Student: What is the target, and where does the binder sit?

Tutor: It is a SnoaL-like protein from Marinicella, possibly a single domain of it. An antibody Fv is modelled against a mostly helical patch and neighbouring loops. All structures and binding outcomes here come from computation, not experiment.

Student: These are the sequences, with each chain numbered sequentially rather than by an antibody scheme.

Target: MNNDPLKITELYFNLSNQANLNAIELLFHPEATYSSAHTGLYYGIDDIMAMMKKFFDQFSSIHWQINAMKATDQHITETEFTCLTTDHSGVVVERSGVERLVVVDALIRHVEVR

Starting Fv: VH: QVQLQESGPGLVKPSETLSLTCTVSGGSLKSRYRSWGWIRQPPGKGLEWIGSIFRGKLILYNPSLKSRVTISVDTSKNQFSLKMNSMTAADTAVYYCARLEILGIDASIGHVDVYFEYWGQGTLVTVSS VL: QSALTQPPSVSGAPGQRVAISCTGSSANIGDDNDVHWYQQLPRTAPKLLIYGNDKRPSGVPDRFSGSQSGTSASLVITGLQPEDEADYFCQSTDSSLGKTVFGTGTKVTVL

Modelled complex:
């Protein structure tokens, strides 16, 4: 069983790049929380997955480029990323940010995105 | 302590639909912490995974059976069910329901590494004309 | 078609060591998918014996051990007992087939 927070975080971004929401859902603790400066605050896996579906549906493609990833704590990872989105009209937008994951027992308990 | 009990007909005619039910006690099908599945075993042979319900919501099927299998949940009765269409003699088997645990997800394709911790006693289904 | 192959049978006298191989491929055991083992006594449901390659659930004696290397896994029974006479199945995930797969099964006979 892979309990390493860095490996779980790497998997989360890989699945996000595949838009594989079914697999992403399995990574979250059922009572996880999600805080994003961009999309807001969400409580529990149902709210988180609804937000992710709405977000991904806006785009014909999304790609997270990982610029750096480190464990800041036994349970906490920090990822610097650049996200490229292409909407359905073909408009490309690039933004950078920092995402922190709290991982316990191979499940994501909290996500913070700035 | 979780217990699982399969129920359904022991005899099915060729081309008919098998319908089996697993009744769960000592645990809840609404739980987002538990996952459940169906496995079958032809007499004297090995085991074949049919499909699973992950954490009360996501249902995945064995690709070889997917076209004729449906798994459903009735949370009010704490039961999950298996329907398998177009039964043939090759489908004669003991059918088990089970509780499973997720160990990990395959990074490349998002498939799930699981093991089956608790099993029902099984029910023999014979397909005979 | 079976993605995991086991010998059809192994045997040993009481007190001896037996080993059961589970031979897979780069698409399953070799793709960092763990191996799990089940014991099936005659006319009963399978029972989880080993999970995560080498971990024993509560109640499983320490004379059962599992290991994994490369594309193969092994279940070892030391101090073989008459009650160990059963069928044993390995199980893993196959990434190429996109599914859970079980081994072909091994009958252990206690002489």
């Amino acid at each position: 069983m892979n309990n390493d927070p860095l490996k779980i975080t790497e998997l989360y971004f890989n699945l996000s790049n595949q838009a594989n929401l079914n697999a992403i859902e399995l990574l979250f603790h059922p009572e996880a929380t999600y805080s994003s400066a961009h999309t807001g605050l969400y409580y529990g896996i149902d709210d988180i997955m609804a937000m992710m579906k709405k977000f991904f549906d806006q785009f014909s493609s999304i790609h997270w480029q990982i610029n750096a990833m480190k464990a800041t704590d036994q349970h906490i990872t920090e990822t610097e990323f650049t996200c490229l989105t292409t909407d359905h009209s073909g408009v490309v937008v690039e933004r950078s940010g920092v995402e922190r994951l709290v991982v316990v027992d191979a499940l994501i308990r909290h996500v913070e995105v700035r | 302590q979780v217990q699982l009990q399969e129920s359904g007909p022991g005899l099915v005619k060729p081309s008919e639909t098998l319908s089996l039910t697993c009744t769960v006690s000592g645990g809840s099908l609404k739980s987002r912490y538990r996952s459940w599945g169906w496995i079958r075993q032809p007499p004297g042979k090995g085991l074949e995974w049919i499909g699973s319900i992950f954490r009360g919501k996501l249902i995945l099927y064995n690709p070889s059976l997917k076209s004729r299998v449906t798994i459903s949940v009735d949370t009010s009765k704490n039961q999950f069910s298996l329907k398998m269409n177009s039964m043939t003699a090759a489908d004669t088997a003991v059918y088990y329901c089970a509780r499973l645990e997720i160990l990990g997800i395959d990074a490349s394709i998002g498939h799930v590494d699981v093991y089956f911790e608790y099993w029902g006693q099984g029910t023999l289904v014979t397909v005979s004309s | 078609q079976s993605a995991l192959t086991q010998p059809p049978s192994v045997s040993g006298a009481p007190g001896q060591r037996v080993a059961i191989s589970c031979t897979g491929s780069s698409a399953n055991i070799g793709d960092d998918n763990d191996v799990h083992w089940y014991q099936q006594l005659p006319r009963t449901a399978p029972k989880l014996l080993i999970y995560g390659n080498d971990k024993r659930p509560s109640g499983v004696p320490d004379r059962f051990s599992g290991s994994q290397s490369g594309t193969s896994a092994s279940l070892v029974i030391t101090g073989l007992q008459p009650e160990d006479e059963a069928d044993y199945f390995c199980q893993s995930t196959d990434s190429s087939l996109g599914k859970t797969v079980f081994g072909t099964g091994t009958k252990v006979t206690v002489l």

Do VH Tyr33 to Met and Arg55 to Pro tend to improve or spoil binding?

Tutor: They are predicted to spoil it badly. In the parent, our best design so far, Tyr33 rests against target His29 and Pro30, while Arg55 hydrogen-bonds to the backbone of target Leu26 and Phe28. The variant has no reliable pose. Proline cannot donate those bonds, but either mutation could be responsible.

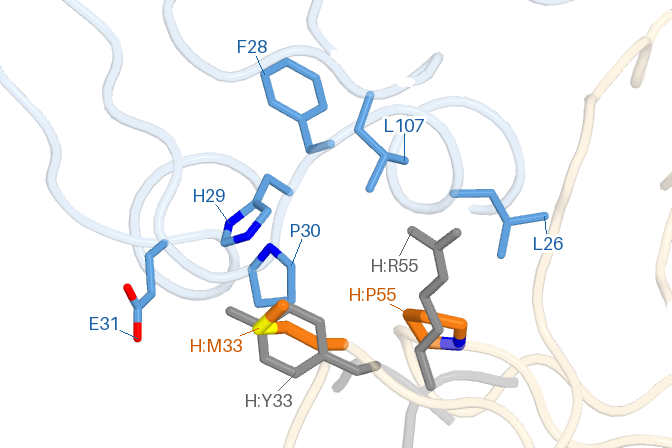
VH Tyr33 to Met and Arg55 to Pro near target Leu26, Phe28, His29 and Pro30, with old side chains gray, new ones orange and target residues blue. Only one of the repeated predictions is pictured each time, with dashes for its possible hydrogen bonds; some don't hold up in repeat predictions, and the text doesn't count them.

Student: Would VH Ile105 to Val and Gly110 to Thr compromise the hold?

Tutor: Unlikely; the predicted hold stays about the same. In CDR-H3, Ile105 touches target Leu11, Ala23, Leu26 and Leu27, and the shorter valine keeps only the last two. Gly110 grazes the target, and threonine finds no lasting contact.

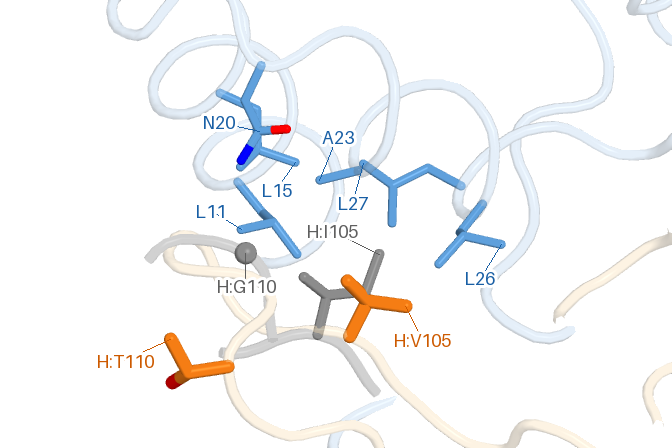
VH Ile105 to Val and Gly110 to Thr near target Leu11, Asn20, Ala23, Leu26 and Leu27.

Student: Is complex formation favoured by VH Leu58 to Met and Leu103 to Met?

Tutor: It is predicted to be essentially unaffected. Met58, in CDR-H2, covers target Asn22 and Leu26 as leucine does. Met103 only brushes target Met1 and Asn2, whereas leucine lies against Met1.

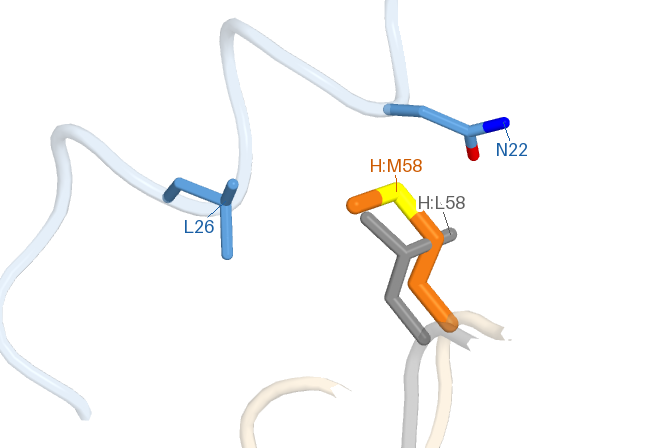
VH Leu58 to Met beside target Asn22 and Leu26.

Student: Do VH Leu103 to Ser and Ile105 to Met help or hurt?

Tutor: Neither, in the model. Ser103 loses the contact with target Met1, while Met105 keeps isoleucine's hydrophobic partners. That suggests leucine's packing at 103 contributes little.

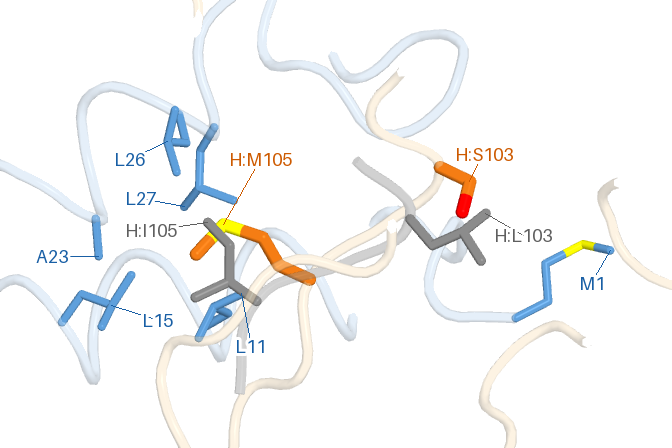
VH Leu103 to Ser and Ile105 to Met near target Met1, Leu11, Leu26 and Leu27.

Student: Would VH Arg32 to Asn and Lys57 to His loosen the hold?

Tutor: Yes, it is expected to weaken, and the pose becomes uncertain. Both original residues form salt bridges with target Glu25 and Asp46. Removing both positive charges beside this acidic pair is a plausible cause.

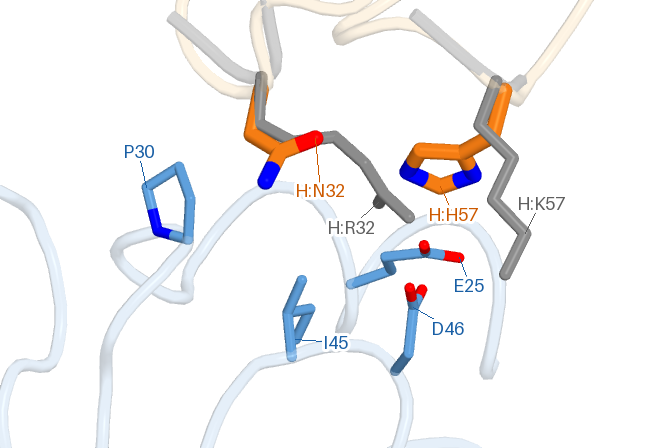
VH Arg32 to Asn and Lys57 to His, overlaid on the parent's pose, near target Glu25 and Asp46.

Student: Are VH Arg55 to Tyr and Ile109 to Arg favourable for the complex?

Tutor: They are strongly disfavoured in the prediction, with no dependable pose. Tyrosine may be unable to reproduce arginine's bonds to the target backbone. Ile109 only skims target Asn20, though a new charge there could also matter.

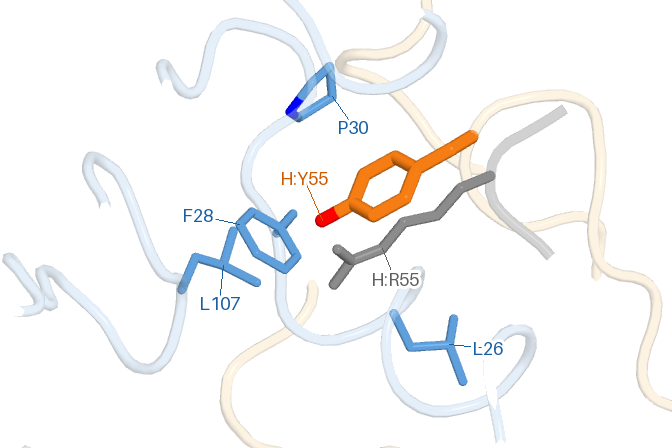
VH Arg55 to Tyr near target Leu26, Phe28, Pro30 and Leu107.

Student: What do VH Tyr33 to Trp and Ile105 to Thr do to binding?

Tutor: Predicted binding falls sharply, and the placement is unreliable. Tryptophan might crowd target His29 and Pro30, and threonine brings a hydroxyl to a leucine-rich patch. Their effects cannot be separated.

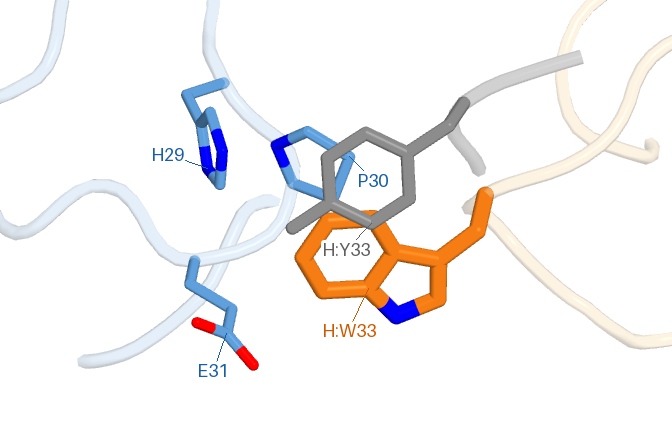
VH Tyr33 to Trp beside target His29, Pro30 and Glu31.

Student: Would VH Gly110 to Ile and VL Asp34 to Phe compromise the hold?

Tutor: Probably not; the computed hold hardly changes. Ile110 adds packing against target Leu15 and Asn20. VL Phe34 trades a hydrogen bond to the target Met1 backbone for packing on Met1 and Asn2. Extra contact need not bring a gain.

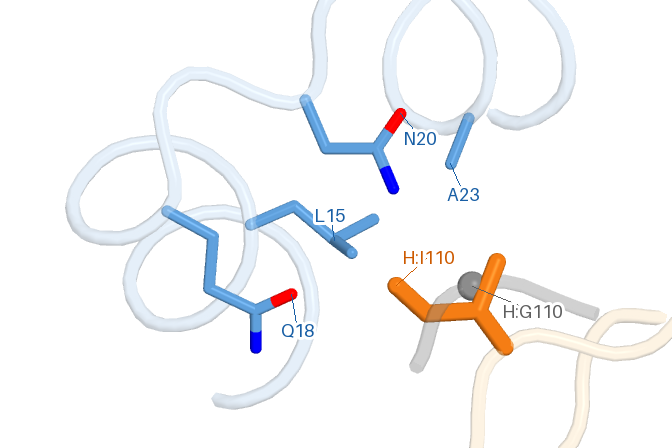
VH Gly110 to Ile near target Leu15, Gln18, Asn20 and Ala23.

Student: Is the complex favoured or disfavoured by VH Tyr33 to Leu and Leu58 to Ile?

Tutor: Favoured, by prediction, and this variant becomes the parent. Leu33 keeps target Pro30 but loses His29, and Ile58 adds target Glu25 to Asn22 and Leu26. VH Lys57 now also packs against Glu25, while VH Arg55 loses its bond to target Phe28. A closer fit around Glu25 may explain the gain, but neither mutation is tested alone.

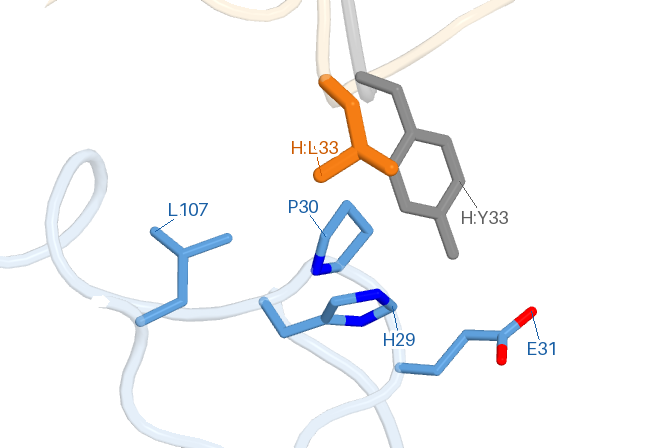
VH Tyr33 to Leu near target His29 and Pro30.

Student: Do VH Arg55 to Tyr and Ile105 to Phe improve or spoil binding?

Tutor: They are predicted to spoil it. Tyr55 leaves target Leu26 and its backbone bond for Pro30. Phe105 keeps target Leu26 and Leu27 and reaches Asn2, Ile8, Ala106 and Leu107. However, the pose shifts, separating VH Ile58 from target Asn22 and breaking the backbone bond from VH Ala107 to target Gln18. The rings may not fit the original arrangement.

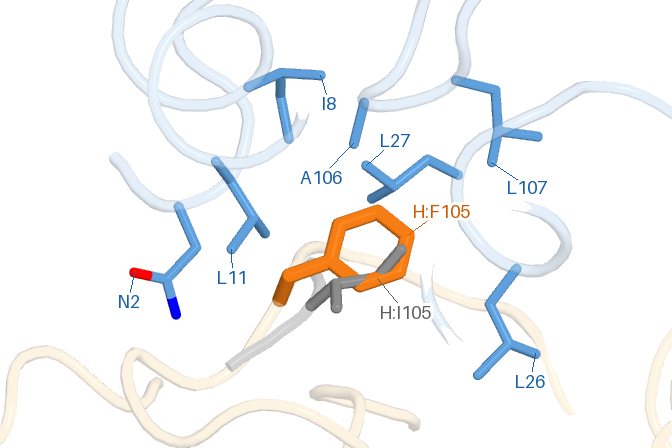
VH Ile105 to Phe, with the parent overlaid on the new pose, near target Ile8, Leu26, Leu27 and Leu107.

Student: Would VH Ile102 to Ala and Leu103 to Gln weaken the hold?

Tutor: Likely so, and the model cannot settle on a pose. Ile102 just grazes target Met1 and Leu26, and the earlier variant with Ser103 is tolerated, so contacts explain little. Perhaps Ile102 supports the loop's shape.

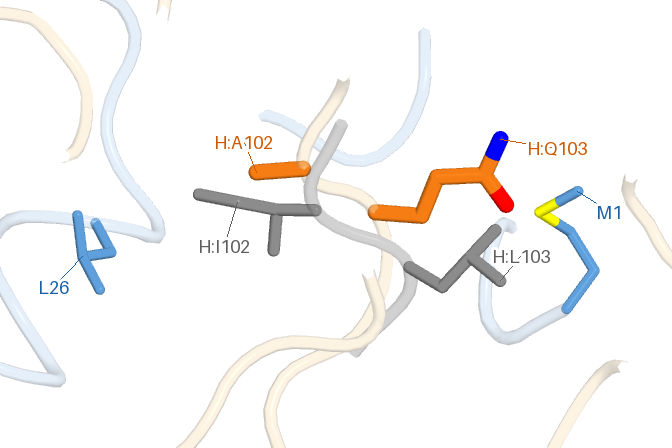
VH Ile102 to Ala and Leu103 to Gln near target Met1 and Leu26.

Student: How does complex formation respond to VH Leu103 to Tyr and Ile109 to Asn?

Tutor: It is predicted to be strongly favoured, and both mutations carry forward. Position 103 exchanges packing on target Met1 for a backbone-to-backbone hydrogen bond. Asn109 makes a backbone hydrogen bond with target Asn20, which isoleucine only skims, and VH Ile102 settles against Met1. Since backbone atoms are involved, the pair may work by seating CDR-H3 better.

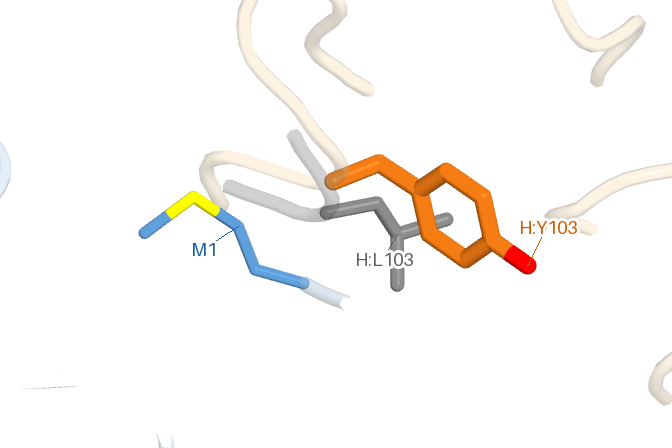
VH Leu103 to Tyr beside target Met1.

Student: Do VH Ser108 to His and Asn109 to Leu help or hurt?

Tutor: They hurt predicted binding. The parent's backbone hydrogen bonds, Ser108 with target Gln18 and Asn109 with target Asn20, give way to glancing contacts. Small polar residues may suit this stretch better.

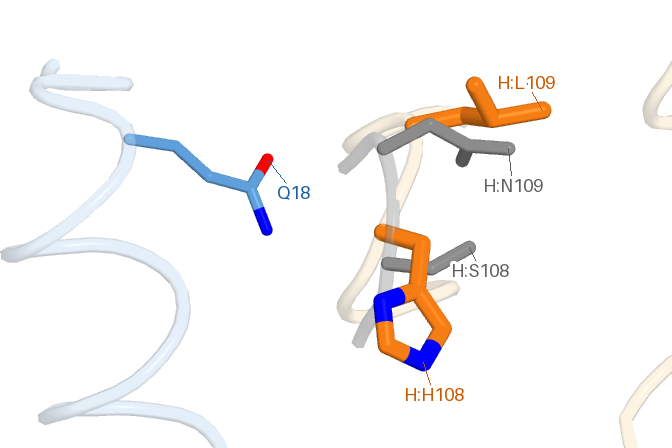
VH Ser108 to His and Asn109 to Leu near target Gln18.

Student: Would VH Lys57 to His and Gly104 to Ser compromise the hold?

Tutor: Unlikely; the predicted hold tightens, and both are kept. His57 gives up the salt bridges to target Glu25 and Asp46, but hydrogen-bonds to Glu25 and still packs against it. Ser104, like glycine, only brushes target Met1. Unlike the earlier His57 variant, this one retains VH Arg32, which may supply enough charge, though the parents differ too.

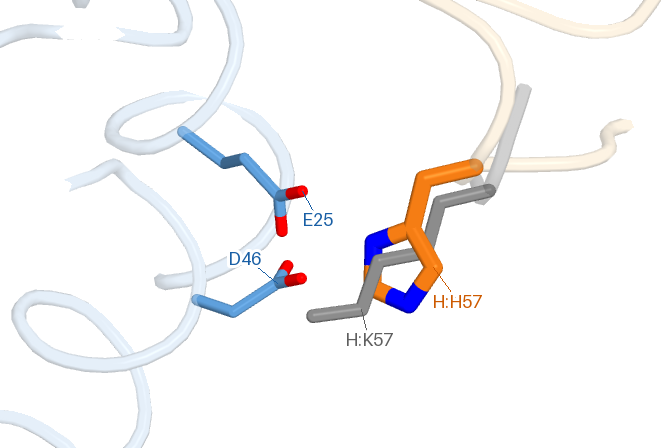
VH Lys57 to His beside target Glu25 and Asp46.

Student: Which design is best overall?

Tutor: This last variant, carrying VH Leu33, His57, Ile58, Tyr103, Ser104 and Asn109. Its modelled interface is confident, and its predicted binding is far better than at the start.

Final Fv: VH: QVQLQESGPGLVKPSETLSLTCTVSGGSLKSRLRSWGWIRQPPGKGLEWIGSIFRGHIILYNPSLKSRVTISVDTSKNQFSLKMNSMTAADTAVYYCARLEIYSIDASNGHVDVYFEYWGQGTLVTVSS VL: QSALTQPPSVSGAPGQRVAISCTGSSANIGDDNDVHWYQQLPRTAPKLLIYGNDKRPSGVPDRFSGSQSGTSASLVITGLQPEDEADYFCQSTDSSLGKTVFGTGTKVTVL

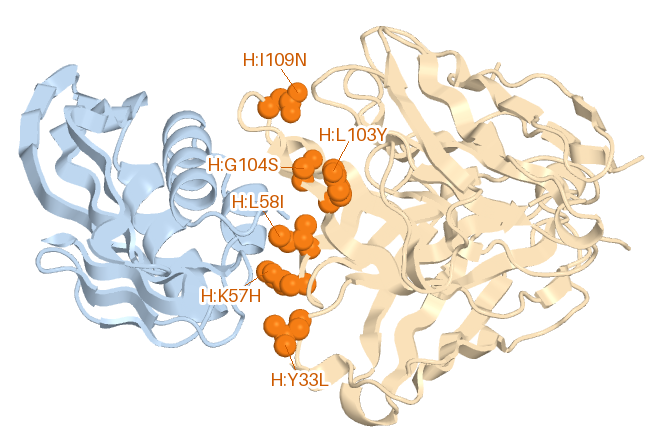
The final complex, with the target pale blue, the binder pale orange and the changed side chains as orange spheres.

Student: So what does this target want from a binder?

Tutor: The predictions favour a positive charge at VH 32 facing target Glu25 and Asp46, with a hydrogen-bonding partner for Glu25 at VH 57. They favour hydrophobic cover of target Leu26 by VH Phe54, Ile58, Ile102 and Ile105, and of target Pro30 by VH Leu33. Valine or methionine also appears tolerable at VH 105. CDR-H3 does best with backbone hydrogen bonds to target Met1 and around Gln18 and Asn20, with tyrosine at VH 103 and small polar residues at 108 and 109.

They argue against removing both positive charges, replacing VH Arg55 with proline or tyrosine, putting tryptophan at VH 33 or threonine or phenylalanine at 105, and trimming VH Ile102. Each warning comes from paired mutations, so blame on any single residue remains an inference.